A nanobody against an Armillaria RlpA-like protein

The binder covered a surface made mostly of loops, with exposed aromatic side chains and backbone, bordered by acidic residues and short helical stretches. This surface belonged to an RlpA-like double-psi beta-barrel domain-containing protein from Armillaria, and the binder was a nanobody.

Target sequence: MVSLKHYALSVALLSAVMINAFTGPSTFYTPYGFVPGACGVIAESDGVSLSISLYDSSAHCGESIQVQYNGRTITVKVADECTSCAANGIELAADAFQQLDSLNKGIIPVTWNYV

Starting nanobody: EVQLVESGGGLVQAGDSLRLSCTASGRIVSRANIAWFRQAPGKEREFVSVINAKYGLTDYADSVRGRFSISADSAKNTVYLQMNSLKPEDTAVYYCAVDRTGRGIGFRREEDVYHWGQGTQVTVSS

Predicted starting complex, target first:
């Protein structure tokens, strides 16, 4: 007979793993700037910028995130800080955004996590 | 090195049209955000219009929307500003500018600019 304590511990571990997903708006940027962004690199066509709070003083520079929208999934690399984004907002490179939806949408709701 | 050269300015009467040109070095027009700003006497430089030719994106300041039209010829590395129904308050030095950071066509501030052209004078008499 399995005790409730052993079952509860297993459930707690699964719950901790599920906390890493983020949901928020994504806008886009055009990637052909002339100076490095906040991560010290010029953002590329597979880049993403994070809101000020998500950027967390360069804590995630160079890390990859997996972004999901309407059954589509892409992987992009953190390259910059987005000072105009909402608290859970991201800004995808235009080429990456186009893999999810048309640029005419302007803003789309996405789910993403670090990978 | 980035170079931007404006041309097409002049003296016109209210209601007239004028077309400005901005010729850029390298492949800037086919890649980067290119904007027009203007500075009237005694005023701060203000945003007028922006284009990203690669993605077909444009935007305008409210004061010129519907009267001005921005376009690009990437083969000639040139951006145009067609200015119709000109008013005396459109009198300014017009500057071509390239975006510093690559932040969508939302760039509006002088601090977002990487490089300025020398400017071309537009004078609209009443």
């Amino acid at each position: 007979m399995v005790s409730l304590k052993h079952y509860a511990l297993s459930v707690a571990l699964l719950s901790a793993v599920m906390i890493n997903a983020f949901t928020g708006p994504s806008t886009f940027y055009t990637p052909y700037g002339f100076v490095p962004g906040a991560c010290g690199v010029i953002a590329e066509s597979d880049g993403v910028s994070l809101s000020i709070s998500l950027y967390d003083s360069s804590a995630h520079c160079g890390e990859s995130i997996q972004v999901q929208y309407n059954g589509r999934t892409i992987t992009v690399k953190v390259a910059d800080e987005c000072t105009s984004c909402a608290a859970n907002g991201i800004e995808l490179a235009a080429d990456a955004f186009q893999q999810l939806d048309s640029l005419n949408k302007g803003i789309i709701p996405v789910t993403w996590n670090y990978v | 090195e980035v170079q931007l050269v404006e041309s097409g300015g002049g003296l016109v009467q209210a209601g007239d049209s004028l077309r400005l040109s901005c010729t850029a070095s390298g492949r800037i027009v086919s890649r980067a955000n290119i904007a027009w700003f203007r500075q009237a006497p005694g005023k701060e430089r203000e945003f007028v219009s922006v284009i990203n030719a690669k993605y077909g994106l444009t935007d305008y300041a409210d004061s010129v929307r519907g009267r001005f039209s921005i376009s690009a010829d990437s083969a000639k590395n040139t951006v145009y500003l067609q200015m119709n129904s000109l008013k005396p308050e459109d009198t300014a030095v017009y500057y071509c500018a390239v975006d510093r950071t690559g932040r969508g066509i939302g760039f509006r501030r002088e601090e977002d600019v990487y490089h300025w052209g020398q400017g071309t004078q537009v004078t609209v008499s009443s």

All structures and outcomes here were computed from models of the interface, and none was measured. Numbering runs sequentially along each chain and follows no antibody scheme.

At the start, all three of the nanobody's binding loops (CDR1, CDR2 and CDR3) met the target's stretch from Phe28 to Val35. CDR2 also reached target Ala94, Asp95 and Leu103, while the binder's Arg103 formed salt bridges with target Asp80 and Glu91. Every mutation below was made in the binder, on the best design so far, called the incumbent.

The first mutant carried Thr101Tyr in CDR3, where threonine had only grazed target Gly33. It outperformed the starting design in silico and became the incumbent. The tyrosine packed against target Val35, and binder Arg31 and Asn33 gained hydrogen bonds to target Tyr32 and the Thr30 backbone, respectively. The ring probably covered nonpolar surface beyond threonine's reach, offsetting the loss of the Glu91 salt bridge and of binder Gly102's backbone bond to Thr30.

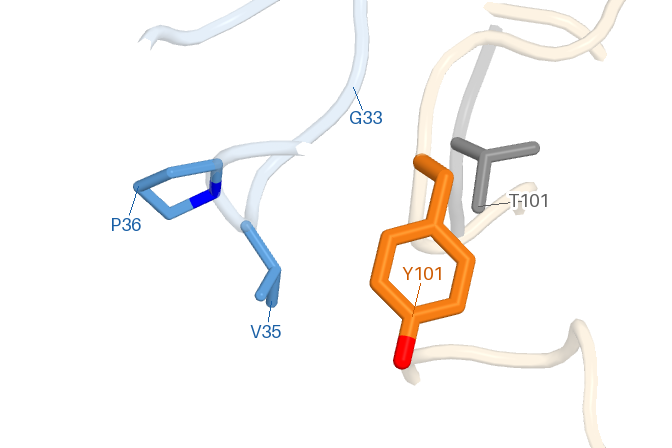
Thr101Tyr beside target Gly33, Val35 and Pro36, with the old side chain in gray, the new one in orange and target residues in blue. Only one of the repeated predictions is pictured each time, with dashes for its possible hydrogen bonds; the text follows the consensus of the predictions, so the two can differ.

Leu57Gln and Gly102Leu were tried together. Leu57, in CDR2, had rested on target Phe28, and Gly102, in CDR3, had lain lightly along target Tyr29 to Gly33 and Ala43. This mutant underperformed the incumbent by a wide margin in silico, and no reliable binding mode emerged. Glutamine may have been too polar for the phenyl ring, or leucine too large for glycine's space.

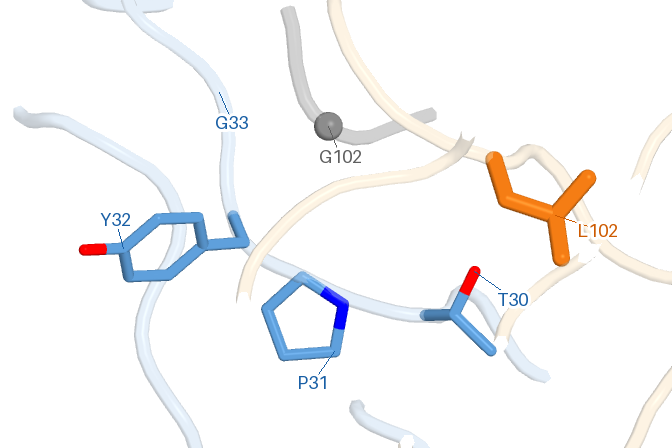
Gly102Leu laid onto the earlier pose, with target Thr30, Pro31, Tyr32 and Gly33.

Asp99Glu with Tyr101Pro changed two CDR3 residues, an aspartate that skimmed target Tyr32 to Phe34 and the tyrosine on Val35. In silico, the pair underperformed heavily. Glu99 made a backbone hydrogen bond to target Tyr32, and Pro101 packed on Tyr32 and Val35, but the nanobody shifted. Binder Val2 left target Phe34, and Arg31 left Tyr32. Proline's constrained backbone may have reshaped the loop, though the longer acid could also have contributed.

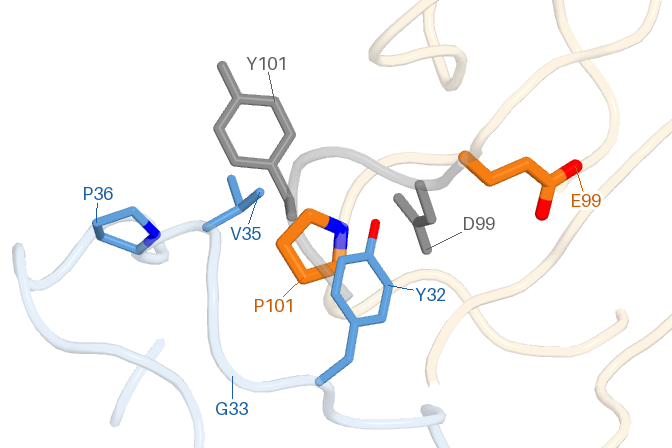
Tyr101Pro and Asp99Glu with target Tyr32, Gly33, Val35 and Pro36.

Another mutant combined Asn33Ser, at a CDR1 residue hydrogen-bonded to target Thr30 and its backbone, with Gly102Phe, at the glycine lying along that same loop. It fell far below the incumbent in silico. Ser33 kept a bond to Thr30, while Phe102 packed on target Phe28 and Thr30 and bonded to Thr30 through its backbone. However, the pose moved, separating binder Arg31 from target Tyr32 and binder Tyr55 from Pro31. The ring seemingly found room only by displacing the nanobody.

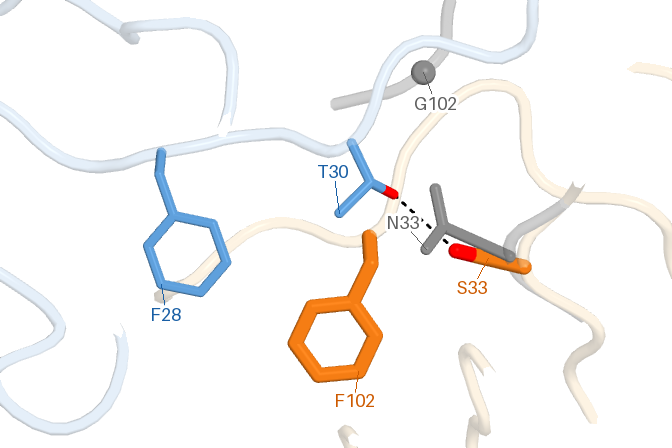
Gly102Phe and Asn33Ser with target Phe28 and Thr30, the old binder laid onto the new pose.

Tyr101Pro was then paired with Gly104Ser, replacing the ring on target Val35 and a CDR3 glycine that brushed target Thr30. The mutant underperformed severely in silico and could not be placed on the target with confidence. Both changes restrict backbone freedom, so CDR3 may have lost its fit as well as its tyrosine.

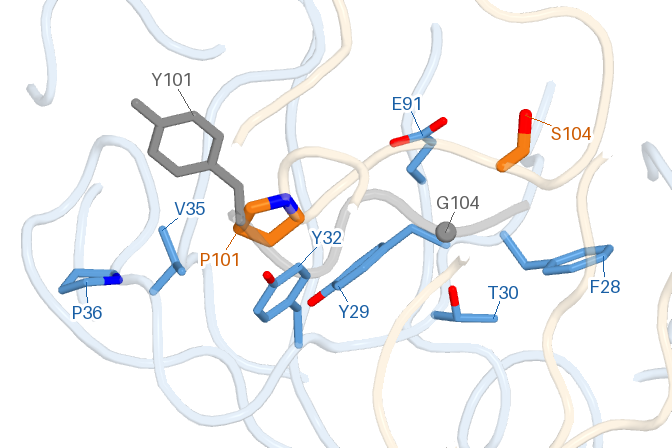
Tyr101Pro and Gly104Ser near target Phe28, Tyr29, Thr30, Tyr32, Val35, Pro36 and Glu91.

Asp99Met and Tyr101Asp again altered the aspartate near target Tyr32 to Phe34 and the tyrosine against Val35. The result in silico was far poorer than the incumbent's, with no dependable pose. A carboxylate would be an unfavorable neighbor for valine, although the effect of the methionine could not be separated.

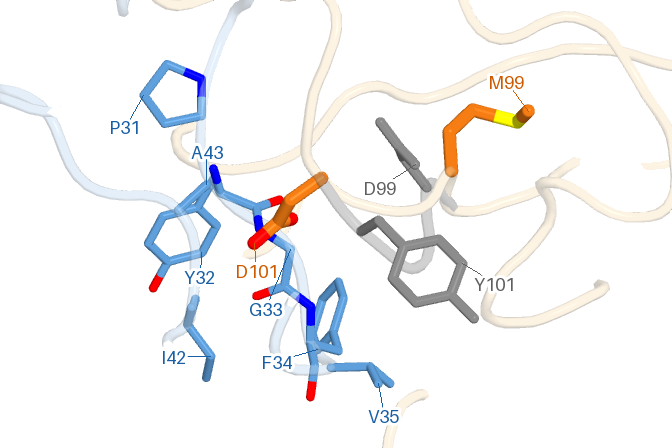
Tyr101Asp and Asp99Met laid onto the earlier pose, near target Pro31 to Val35, Ile42 and Ala43.

Asn52Ser shortened a CDR2 side chain that had packed against target Thr30. On its own, it underperformed greatly in silico. Serine scarcely reached Thr30, and although binder Gly104 gained a backbone bond there, binder Ile28 lost its packing on target Phe34 and Arg31 its hydrogen bond to Tyr32. Asparagine's extra length probably helped seat the target loop against CDR1 as well as CDR2.

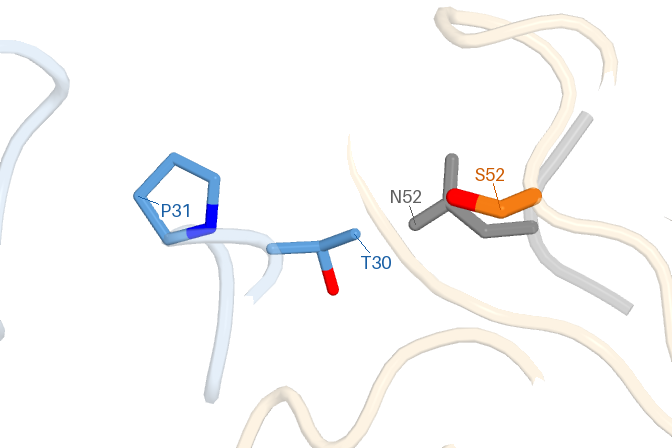
Asn52Ser beside target Thr30 and Pro31.

Ala32His in CDR1 came with Ile105Lys in CDR3. The alanine had by now been packing on target Tyr32, and the isoleucine had only skirted target Thr30. Together they outperformed the incumbent in silico, and both were carried forward. His32 packed on target Tyr32 and Phe34 and hydrogen-bonded to the Tyr32 backbone, while Lys105 lay loosely near target Thr27, Phe28 and Glu91. Binder Arg31 switched to a backbone bond with Tyr32, and Leu57 reached target Leu103. Histidine's polar ring plausibly suited a site offering both aromatics and backbone, and lysine's charge may have suited Glu91.

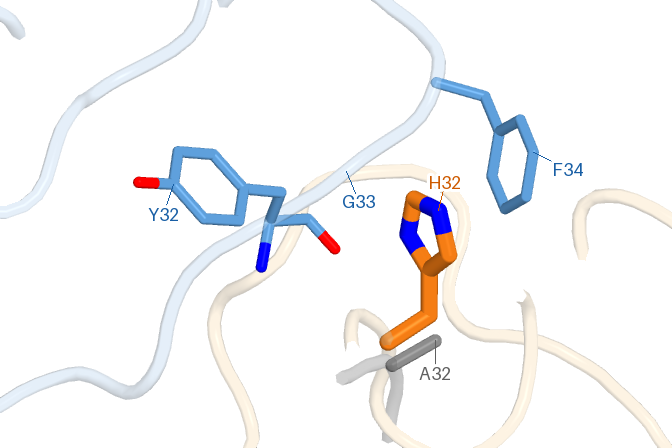
Ala32His with target Tyr32, Gly33 and Phe34.

Lys105Asn then changed only the lysine that lay near target Thr27, Phe28 and Glu91. This mutant underperformed in silico. Asparagine retained just a light touch on Phe28, and binder Arg31 and Asn33 lost their bonds to the target backbone. Lysine's length or charge therefore seemed useful even without a salt bridge, though the contacts did not explain why CDR1 was affected.

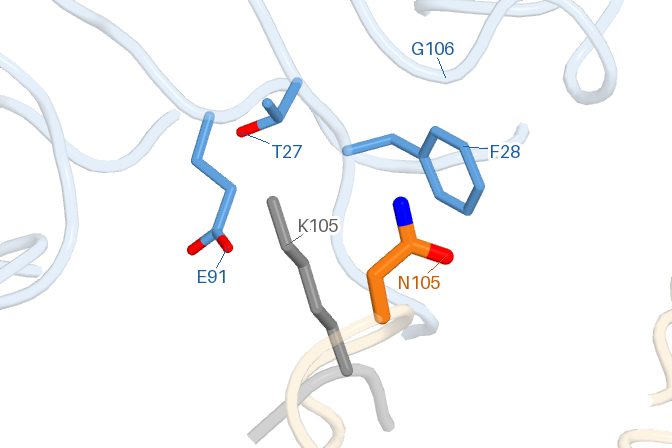
Lys105Asn with target Thr27, Phe28, Glu91 and Gly106.

His32Ser and Asn33Pro replaced adjacent CDR1 residues, the histidine against target Tyr32 and Phe34 and the asparagine bonded to Thr30. They underperformed sharply in silico, leaving the binding mode uncertain. Serine has no ring and proline cannot donate a hydrogen bond, so CDR1 probably lost much of its hold.

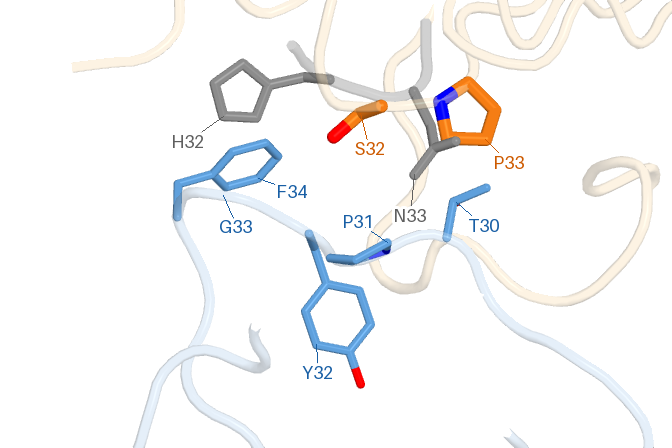
His32Ser and Asn33Pro beside target Thr30 to Phe34.

Tyr55Val with Tyr101Ser exchanged two tyrosines. Tyr55, in CDR2, had packed on target Thr30, Pro31, Ala94, Asp95 and Leu103 and hydrogen-bonded to Asp95, while Tyr101 had covered Val35. In silico this mutant trailed the incumbent by a long way, and no trustworthy pose was found. Valine presumably could not span the gap between the target's loop and helices, and serine offered Val35 little surface. Either loss might have been enough.

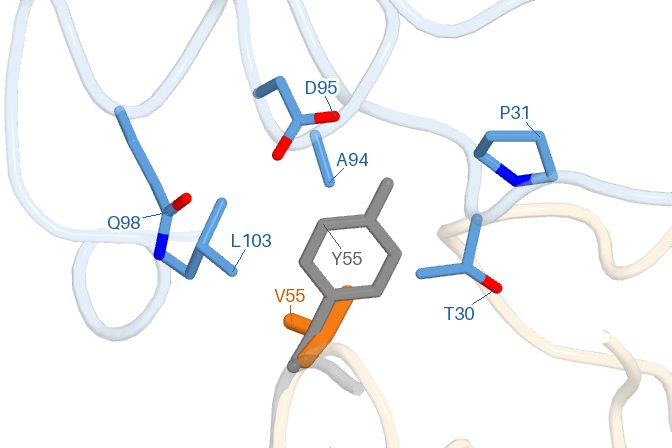
Tyr55Val laid onto the earlier pose, with target Thr30, Pro31, Ala94, Asp95, Gln98 and Leu103.

Tyr114Trp altered the end of CDR3, where tyrosine had leaned on target Phe34 and Val35. This single mutation underperformed markedly in silico and gave no convincing placement. Aromatic character was evidently not enough, perhaps because the wider indole did not fit where the tyrosine had.

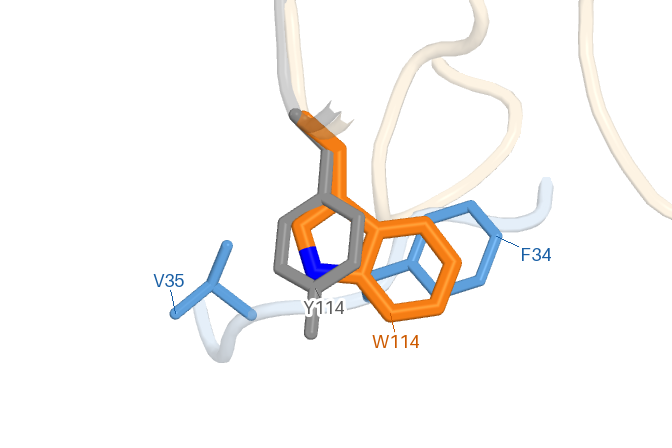
Tyr114Trp laid onto the earlier pose, with target Phe34 and Val35.

Asn33Pro and Gly104Ser were next combined, at the asparagine bonded to target Thr30 and the glycine that brushed it. The mutant underperformed in silico. Pro33 packed on Thr30, Ser104 grazed target Phe28 to Thr30, and binder Asn52 and Gly102 gained hydrogen bonds to Thr30. However, binder Arg31 and His32 lost their bonds to the target Tyr32 backbone, and Ile28 left Phe34, suggesting that CDR1 had loosened. The drop was smaller than when either mutation had appeared before, which hinted that their earlier partners, His32Ser and Tyr101Pro, had been costly.

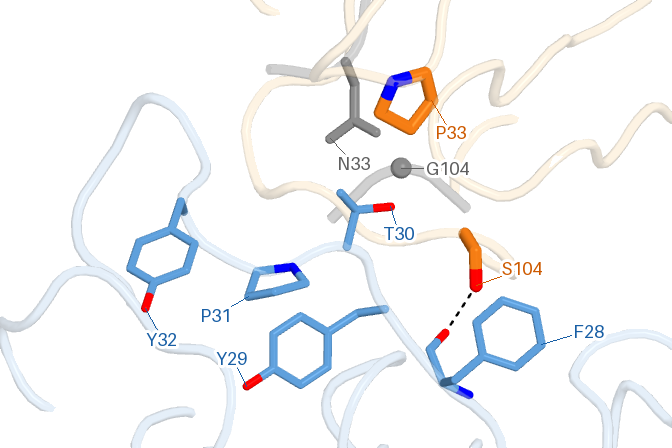
Asn33Pro and Gly104Ser beside target Phe28 to Tyr32.

Asn33Gly with Tyr114Asn replaced the same Thr30-bonded asparagine and the tyrosine on target Phe34 and Val35. The pair underperformed by a large margin in silico. Gly33 made no stable contact, and Asn114 kept Phe34 but lost Val35. Binder Gly102 gained bonds to Thr30, but Arg31 and Arg100 lost backbone bonds to target Tyr32 and Val35, and Lys54 lost a salt bridge to Asp95. Trimming both side chains likely left the target loop poorly supported at either end.

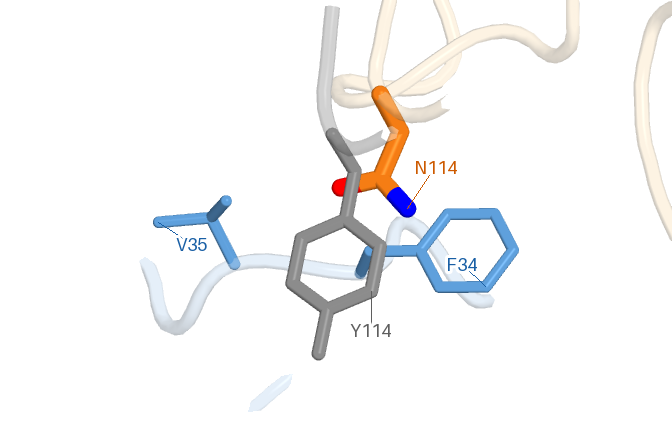
Tyr114Asn with target Phe34 and Val35.

Gly102Leu and Tyr114Val changed the glycine running along target Tyr29 to Gly33 and the tyrosine on Phe34 and Val35. In silico, the mutant strongly underperformed the incumbent. The nanobody moved, with Leu102 bonding to target Thr30 through its backbone and Val114 landing on Tyr32. Binder Tyr101 picked up target Tyr29 and Asp80, but Tyr55 left Pro31 and Lys54 lost its Asp95 salt bridge. Every larger residue at 102 had now accompanied a shifted or uncertain pose, consistent with crowding, although none had been tested alone.

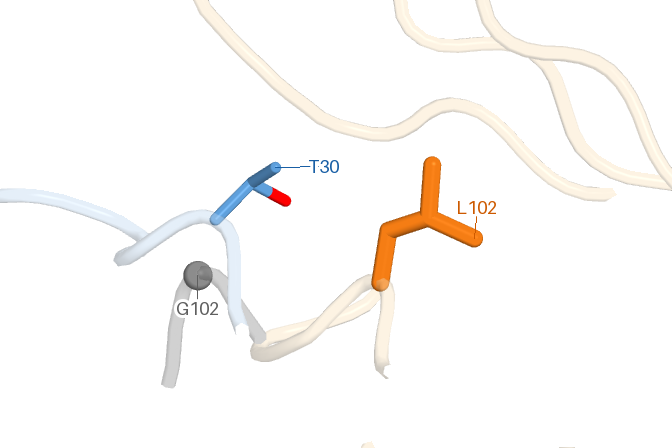
Gly102Leu beside target Thr30, the old binder laid onto the new pose.

Leu57Val and Gly104Tyr altered the leucine resting on target Phe28 and Leu103 and the glycine at the edge of Thr30. This mutant outperformed the incumbent in silico and replaced it. Val57 kept both nonpolar contacts, and Tyr104 packed on Phe28. Binder Tyr101 extended to target Pro36 and Gly102 regained its backbone bond with Thr30, while Arg31 and Asn33 lost bonds to the target backbone and Lys54 its salt bridge. The smaller valine may have made room for tyrosine to share Phe28, but neither mutation could be credited separately.

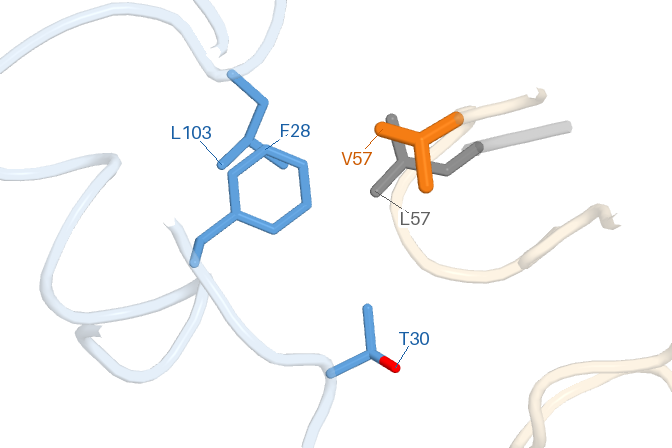
Leu57Val with target Phe28, Thr30 and Leu103.

That mutant was the best design overall, carrying Ala32His, Leu57Val, Thr101Tyr, Gly104Tyr and Ile105Lys. It far outperformed the starting nanobody in silico, although its interface was predicted with only moderate confidence.

Final nanobody: EVQLVESGGGLVQAGDSLRLSCTASGRIVSRHNIAWFRQAPGKEREFVSVINAKYGVTDYADSVRGRFSISADSAKNTVYLQMNSLKPEDTAVYYCAVDRYGRYKGFRREEDVYHWGQGTQVTVSS

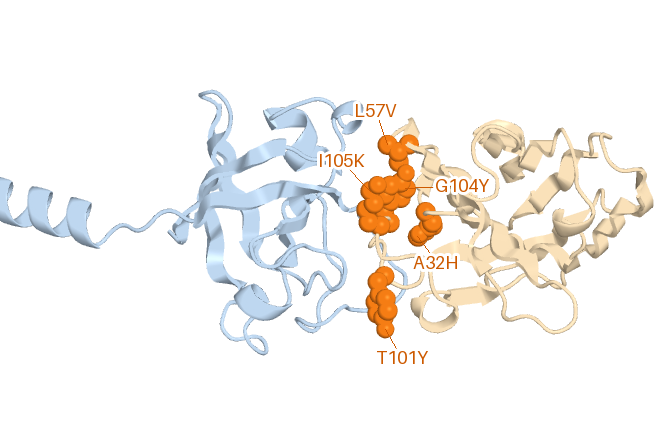
The whole final complex, with the target in pale blue, the binder in pale orange and side chains that differ from the start as orange spheres.

The predictions favored a binder that enclosed the target's Phe28 to Pro36 stretch with well-fitted rings: His32 against target Tyr32 and Phe34, Tyr101 over Val35 and Pro36, and Tyr114 on Phe34 and Val35. Target Phe28 was best served by a compact nonpolar residue at binder position 57 together with Tyr104, and binder Tyr55 linked the loop to target Ala94, Asp95 and Leu103. Around target Thr30, the models preferred asparagine at binder positions 33 and 52 and glycine at 102, whose backbone, like that of Arg100, bonded directly to the target's. Long basic side chains suited the acidic rim, with binder Arg103 at target Asp80 and Lys105 toward Glu91. The predictions argued most directly against shortening Asn52, putting tryptophan at 114 or asparagine at 105. On the evidence of paired mutations, they also disfavored bulk at 102, proline at 33 or 101, and small replacements for the interface rings.